# Substitutions in an antibody Fv modelled against a Deinococcus EFTu/EF1A domain protein

Target, a Deinococcus translation elongation factor EFTu/EF1A C-terminal domain-containing protein: MQENRGKEQPDVAAEISYLSPDRGRKSGIQSGAWSHLHYQNETWHVWQHFKDTAWVWPGETHTVYLSFQYPLLQVGRLDVGTTFVLVEGARVVAYGKVTQLLHLAENTEQQRTSPFQEVQE

Starting Fv: VH: EVQLVESGGVVVQPGGSLRLSCAASGFTIDLYGMSWVRQAPGKGLEWVSLIFNEGNLIYYADSVKGRFTISRDNSKNSLYLQMSSLRAEDTALYYCASVDPDDDNYYYSAMAVWGKGTTVTVSS VL: DIQMTQSPSSLSASVGDRVTITCQASQVIGSYLNWYQQKPGKAPKLLIYDATSLHTGVPSRFSGSGSGTDFTFTISSLQPEDIATYYCQQVYGYPWTFGPGTKVDIK

Structure prediction before any mutation:
Amino acid sequence: MQENRGKEQPDVAAEISYLSPDRGRKSGIQSGAWSHLHYQNETWHVWQHFKDTAWVWPGETHTVYLSFQYPLLQVGRLDVGTTFVLVEGARVVAYGKVTQLLHLAENTEQQRTSPFQEVQE
Amino acid sequence: EVQLVESGGVVVQPGGSLRLSCAASGFTIDLYGMSWVRQAPGKGLEWVSLIFNEGNLIYYADSVKGRFTISRDNSKNSLYLQMSSLRAEDTALYYCASVDPDDDNYYYSAMAVWGKGTTVTVSS
Amino acid sequence: DIQMTQSPSSLSASVGDRVTITCQASQVIGSYLNWYQQKPGKAPKLLIYDATSLHTGVPSRFSGSGSGTDFTFTISSLQPEDIATYYCQQVYGYPWTFGPGTKVDIK
Repeated sequence: MQENRGKEQPDVAAEISYLSPDRGRKSGIQSGAWSHLHYQNETWHVWQHFKDTAWVWPGETHTVYLSFQYPLLQVGRLDVGTTFVLVEGARVVAYGKVTQLLHLAENTEQQRTSPFQEVQE
Repeated sequence: EVQLVESGGVVVQPGGSLRLSCAASGFTIDLYGMSWVRQAPGKGLEWVSLIFNEGNLIYYADSVKGRFTISRDNSKNSLYLQMSSLRAEDTALYYCASVDPDDDNYYYSAMAVWGKGTTVTVSS
Repeated sequence: DIQMTQSPSSLSASVGDRVTITCQASQVIGSYLNWYQQKPGKAPKLLIYDATSLHTGVPSRFSGSGSGTDFTFTISSLQPEDIATYYCQQVYGYPWTFGPGTKVDIK
């Protein structure tokens, strides 16, 4: 299991637009939340961290730092401009687009040397 | 009363096609993911397919990819499974299920409401 | 694909006995595991979601524990109405997969 790298060592930054409460979440999201991210017909586990706030609310658009459970598996697939969907269970809760590749390359090196390769909790 | 009712299961020849329906009553499906699960006679449960509330995300079991199509019509409060190129191993009781443990736990996937199933038999 | 196994495949126990069923995933799945009860001739019923959380209306004698790859389902005091097959299901990755089931009978 990969560690939550917080907003100090995120893999990427993205612009994320959260659906309104009538379609998506009914409550806010705290920075550090564990989420599911779908792109290119696969779903991945990520942590969300918010640059300038502890909470975001349904209906808002924010710059969000993302840290993947398995950053190594994103190399060659995830780039600036990649669009994605955030899901909770079987419900779409947000739409997003990658705006910057931050520490993705560095974090793939860390994952290659991790004793918990393939694992995270 | 919250209820899912499947229909359309019949005896069909190998290579044939069949469309299953699932009608919801007592709730609207528009905010829920919906799933098909099947159970062959005397066997365990096998997940078949999932469609998200928005209809834009769809997943299938490997055994049915390319042959089955899940769809939903929220205006009719209904879920569908279009089956084609049917094989003997598709013989099963097909359940419809809604995905969400309850309103406050929509962040997690669990099949909380189930229909009674409709039987598909693929036989010469 | 994530393979799920269950142990034992079947068991018989007396009313009042503590019953334990295990479920193992072929890879780490965190807590993304559900438990279902299926009585003969009936649709499955959700008992436990997220490894440990009791679904609304489920009796407190049912419990779940574990995370990662190894999970346990417990009936603290078996009742006659608990005769069923119990399935675990992972919802960590697609395709979703069920365990093969554990049939529970009364002696």

The site comprised two target strands joined by the Gly89–Ala90 turn, a neighbouring loop bearing Arg23, and a strand surface around His38. Binder residues are marked VH or VL, all others are the target's, and numbering is sequential along each chain. All structures and binding outcomes were predicted, not measured.

## VH Leu50 to Trp and VH Phe52 to Val

In this CDR-H2 mutant, predicted binding was greatly diminished. VH Leu50 had rested against Ala90, and VH Phe52 against Val87, Gly89, Ala90 and Arg91. The variant could not be placed reliably; crowding by tryptophan or poor coverage by valine may have been responsible.

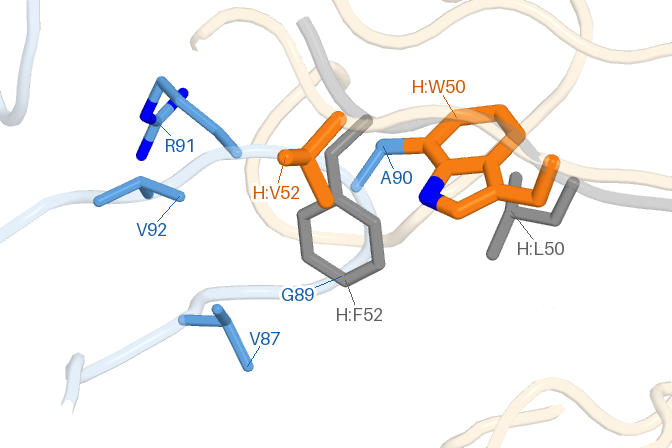
VH Leu50 to Trp and VH Phe52 to Val near Ala90, with old side chains gray, new ones orange and target residues blue. Dashes in these pictures mark polar contacts in a single prediction; the discussion ignores those that don't recur across predictions.

## VH Ile29 to Leu, VH Tyr32 to His, VL Tyr92 to Asp and VL Trp96 to Phe

This variant behaved as a compromised binder in the prediction and gave no dependable pose. Only VL Tyr92 had held a steady contact, with His45, but the other substitutions could have disturbed the binding loops.

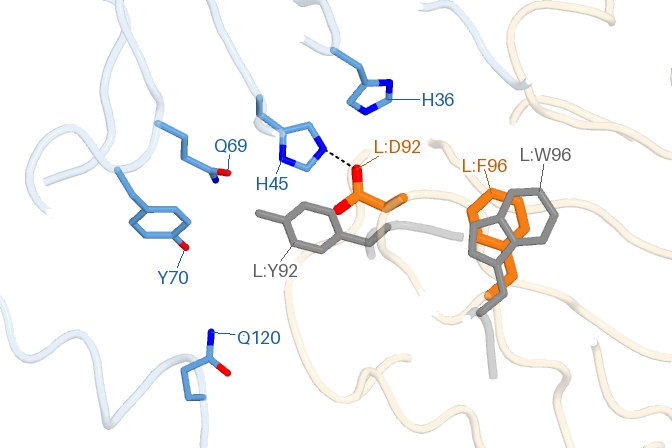
VL Tyr92 to Asp and VL Trp96 to Phe, with His36 and His45.

## VH Ser109 to Asp and VL Tyr32 to Gln

Applied to the starting design, these substitutions favored predicted binding and were kept. In CDR-H3, VH Ser109 had only grazed the turn, whereas aspartate packed against Gly89 and hydrogen-bonded to the Ala90 backbone. VL Gln32 largely gave up the tyrosine's contact with His36. Carboxylates suit exposed backbone amides, making aspartate the likelier contributor, though it was not tested alone.

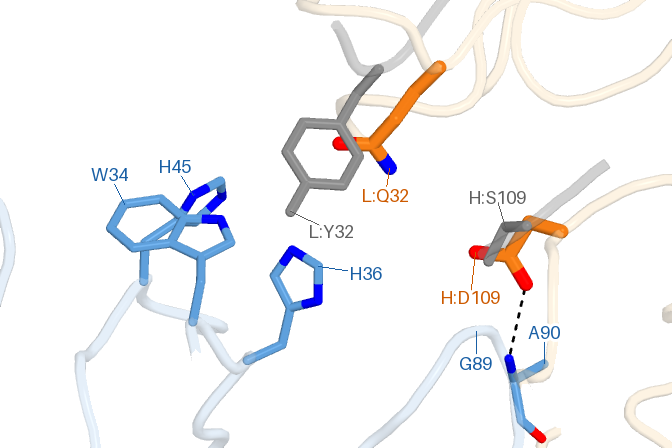
VH Ser109 to Asp and VL Tyr32 to Gln, with His36, Gly89 and Ala90.

## VH Gly33 to Ser and VH Phe52 to Leu

This pair registered a predicted affinity gain and was carried forward. VH Ser33 added a hydrogen bond from CDR-H1 to the Ala90 backbone. VH Leu52 retained Ala90 and Arg91, exchanging Val87 and Gly89 for Val92. The pose also shifted, and VH Asn53 lost its backbone bond to Ala90, so the gain had no single evident source.

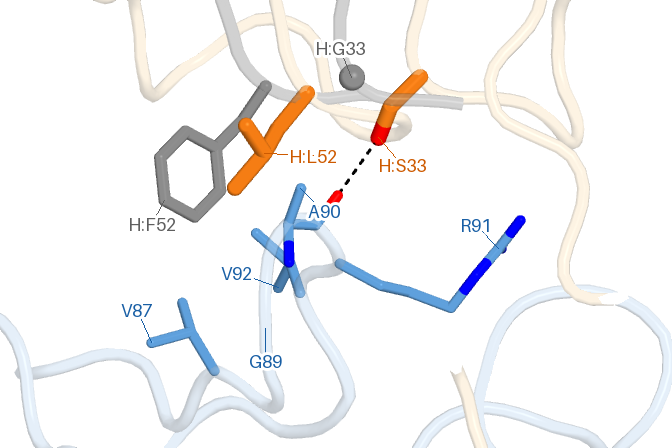
VH Gly33 to Ser and VH Phe52 to Leu, with Ala90, Arg91 and Val92.

## VH Leu31 to Asn and VH Leu52 to Ile

This variant was computed to bind far more loosely than the best design so far. VH Leu31 had engaged Arg23 and Arg91, and VH Leu52 had covered Ala90 through Val92, but no reliable pose remained. Isoleucine, like valine, branches near the backbone and may have fitted the turn poorly.

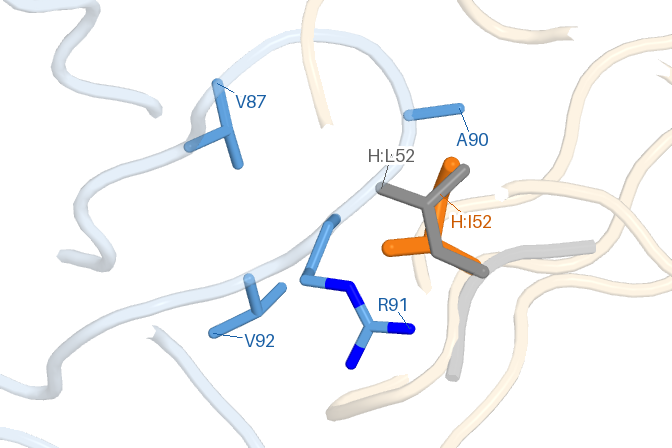
VH Leu52 to Ile, with Ala90, Arg91 and Val92.

## VH Asp30 to His and VH Asp104 to Ser

Predicted binding was preserved in this mutant, which was not adopted. The aspartates had merely brushed Arg23 and Lys26, respectively, and their replacements made no steady contact, suggesting little was at stake.

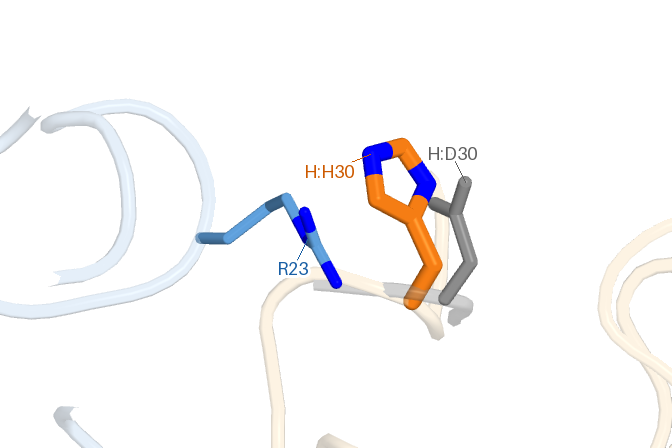
VH Asp30 to His, with Arg23.

## VH Leu50 to Met and VH Asn56 to Met

The modelled variant behaved as a severely compromised binder. VH position 50 remained marginal to Ala90, while VH Met56 replaced a hydrogen bond to Tyr95 with packing. VH Asp109 also lost its bond to Ala90. Nonpolar contact apparently could not repay these polar losses.

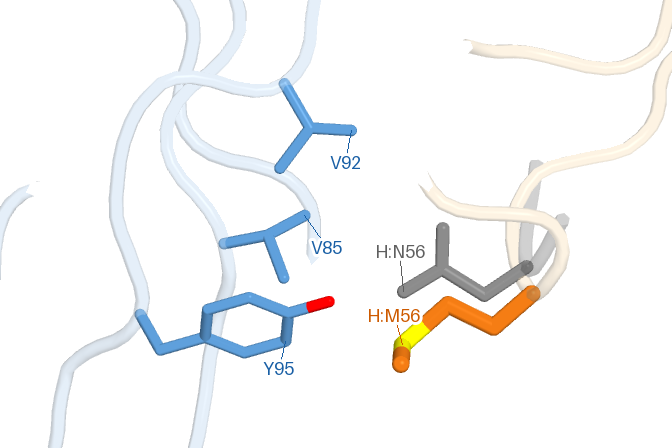
VH Asn56 to Met, with Val85, Val92 and Tyr95.

## VH Leu31 to Asn, VH Leu52 to Phe, VH Tyr106 to Lys and VL Gln32 to Tyr

Applied to the best design so far, this set favored predicted binding and was retained. In a shifted pose, VH Asn31 lay against Asp22 and Arg23, plausible neighbours for a polar amide, although the backbone bond to Arg91 disappeared. The larger VH Phe52 reached Val87 while still covering Ala90 through Val92. The other two positions lacked steady contacts before and after. Tolerance of VH Asn31 here pointed to isoleucine as the earlier liability.

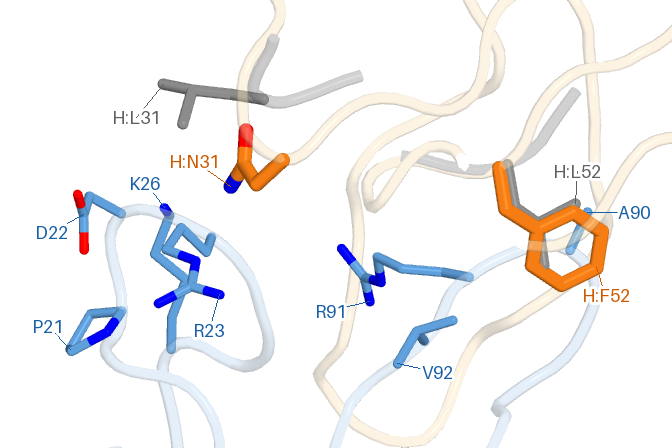
VH Leu31 to Asn and VH Leu52 to Phe, with Asp22, Arg23 and Ala90 through Val92.

## VH Glu54 to Gln, VH Asp103 to His, VH Asp104 to Glu and VH Asn105 to Ser

These substitutions registered a predicted affinity loss. VH Gln54 kept contacts with Leu19, Val92 and Tyr95 but lost the salt bridge to Arg23. VH His103 lost contacts with Arg25 and Lys26, and the faint contacts of the next two positions faded. Removing negative charge beside this basic loop probably hurt.

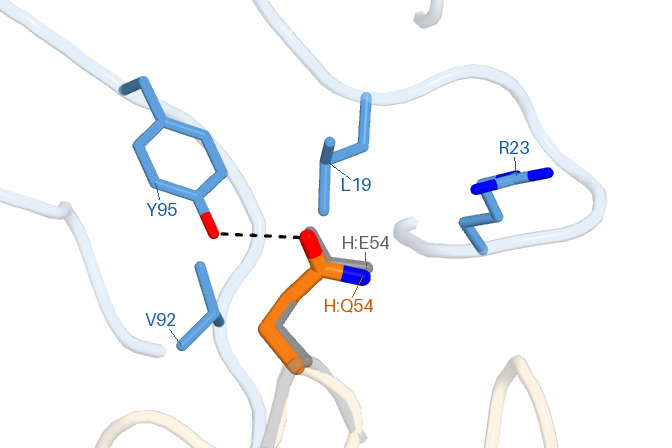
VH Glu54 to Gln, with Leu19, Arg23, Val92 and Tyr95.

## VH Asn53 to Gln and VH Tyr107 to Phe

Computed binding was on par with the best design so far, which stayed unchanged. VH Gln53 preserved hydrogen bonds to the Arg23 and Val92 backbones, suggesting either amide could serve. VH Phe107 still met Glu88, though no longer Gly89.

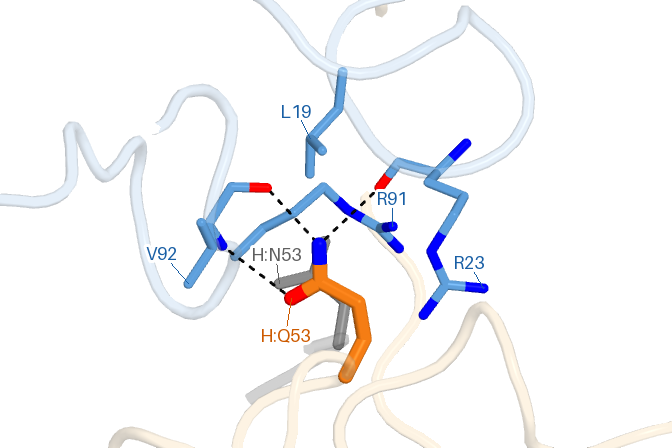
VH Asn53 to Gln, with Arg23, Arg91 and Val92.

## VH Val99 to Pro and VL Gly30 to Asp

Predicted binding was diminished in this mutant. Neither position, in CDR-H3 and CDR-L1 respectively, steadily touched the target before or after. Changes elsewhere were mixed, so the contacts did not explain the result.

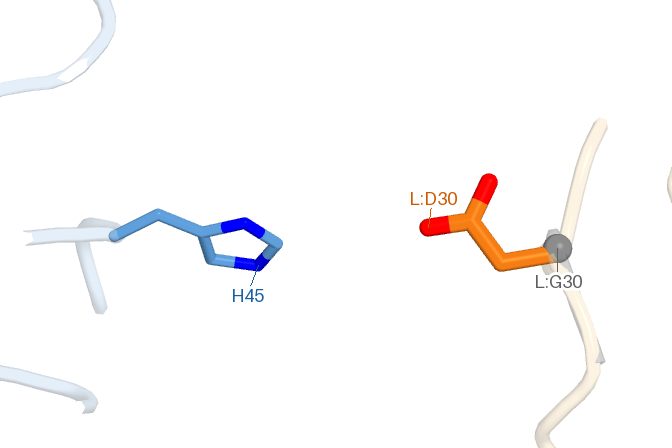
VL Gly30 to Asp near His45, with the old binder superimposed on the new pose.

## VH Asp102 to Glu and VH Asp109 to Tyr

This variant was modelled as a weaker binder. VH Glu102 lost a backbone hydrogen bond to Arg91, and VH Tyr109 stayed against the turn without bonding to Ala90. New bonds from VH Asp104 to the Lys26 and Ser27 backbones apparently did not compensate.

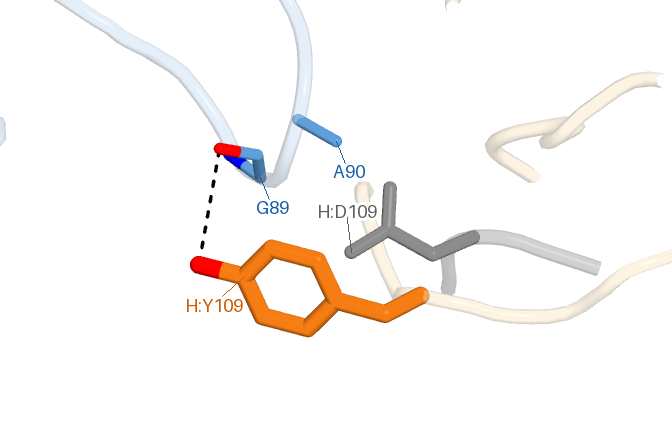
VH Asp109 to Tyr, with Gly89 and Ala90.

## VH Ser33 to Gly and VH Val99 to Pro

Applied to the best design so far, this pair was predicted to be binding-neutral and was not kept. VH Gly33 lost the hydrogen bond to Ala90, and VH Pro99 made no steady contact. The pose shifted, and new interactions, including a salt bridge from VH Asp104 to Arg91, may have offset the loss.

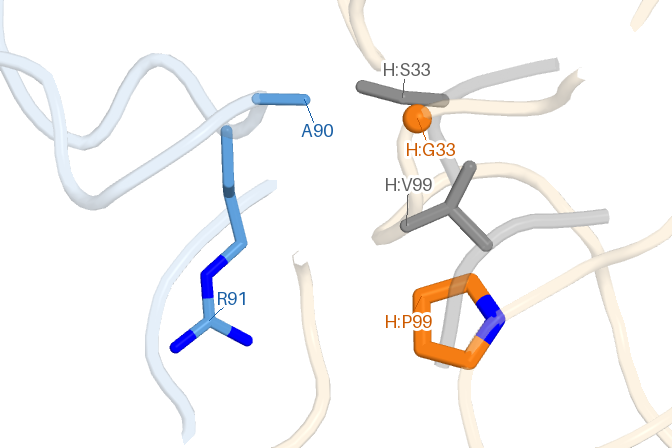
VH Ser33 to Gly and VH Val99 to Pro, with Ala90 and Arg91.

## VH Phe52 to Ile and VH Pro101 to Tyr

This pair registered a large predicted affinity loss. VH Ile52 no longer reached Val87, and VH Asn31 lost its packing against Asp22 and Arg23. VH Tyr101 gained contacts with Glu88 and Arg91, but removing proline may have altered CDR-H3, so isoleucine could not be blamed alone.

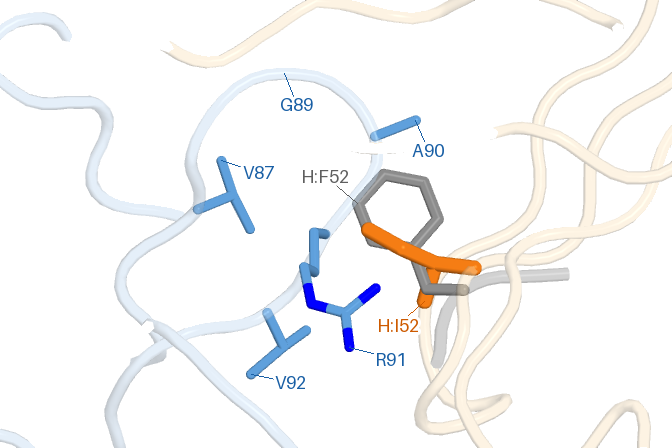
VH Phe52 to Ile, with Val87 and Ala90 through Val92.

## Final design and target preferences

The best design overall: VH: EVQLVESGGVVVQPGGSLRLSCAASGFTIDNYSMSWVRQAPGKGLEWVSLIFNEGNLIYYADSVKGRFTISRDNSKNSLYLQMSSLRAEDTALYYCASVDPDDDNKYYDAMAVWGKGTTVTVSS VL: DIQMTQSPSSLSASVGDRVTITCQASQVIGSYLNWYQQKPGKAPKLLIYDATSLHTGVPSRFSGSGSGTDFTFTISSLQPEDIATYYCQQVYGYPWTFGPGTKVDIK

It carried VH Leu31 to Asn, VH Gly33 to Ser, VH Tyr106 to Lys and VH Ser109 to Asp, and was predicted to bind far better than the start, with a confidently modelled interface.

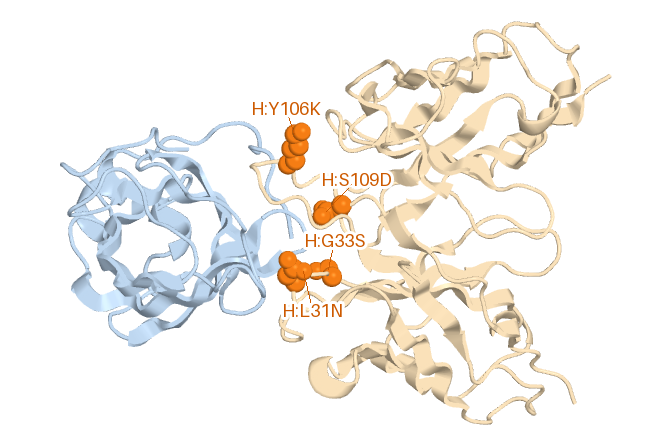
The final complex, with the target pale blue, the binder pale orange and side chains differing from the start as orange spheres.

The predictions favored a VH-dominated grip on the Gly89–Ala90 turn and the Arg23 loop, although every substitution was tested in combination. At the turn, they favored Phe or Leu at VH 52, Asp at VH 109 to bond to the backbone, Ser or Gly at VH 33, and an aromatic ring at VH 107 against Glu88. Alongside, they favored an amide at VH 53, Glu at VH 54 to pair with Arg23, Asn at VH 56 for Tyr95, and retention of VH Asp102 and VH Asp103.

They disfavored variants with β-branched residues at VH 52, Trp or Met at VH 50, less negative charge opposite the basic loop at VH 54 and 103, or replacements that gave up the hydrogen bonds of VH 56 and 109.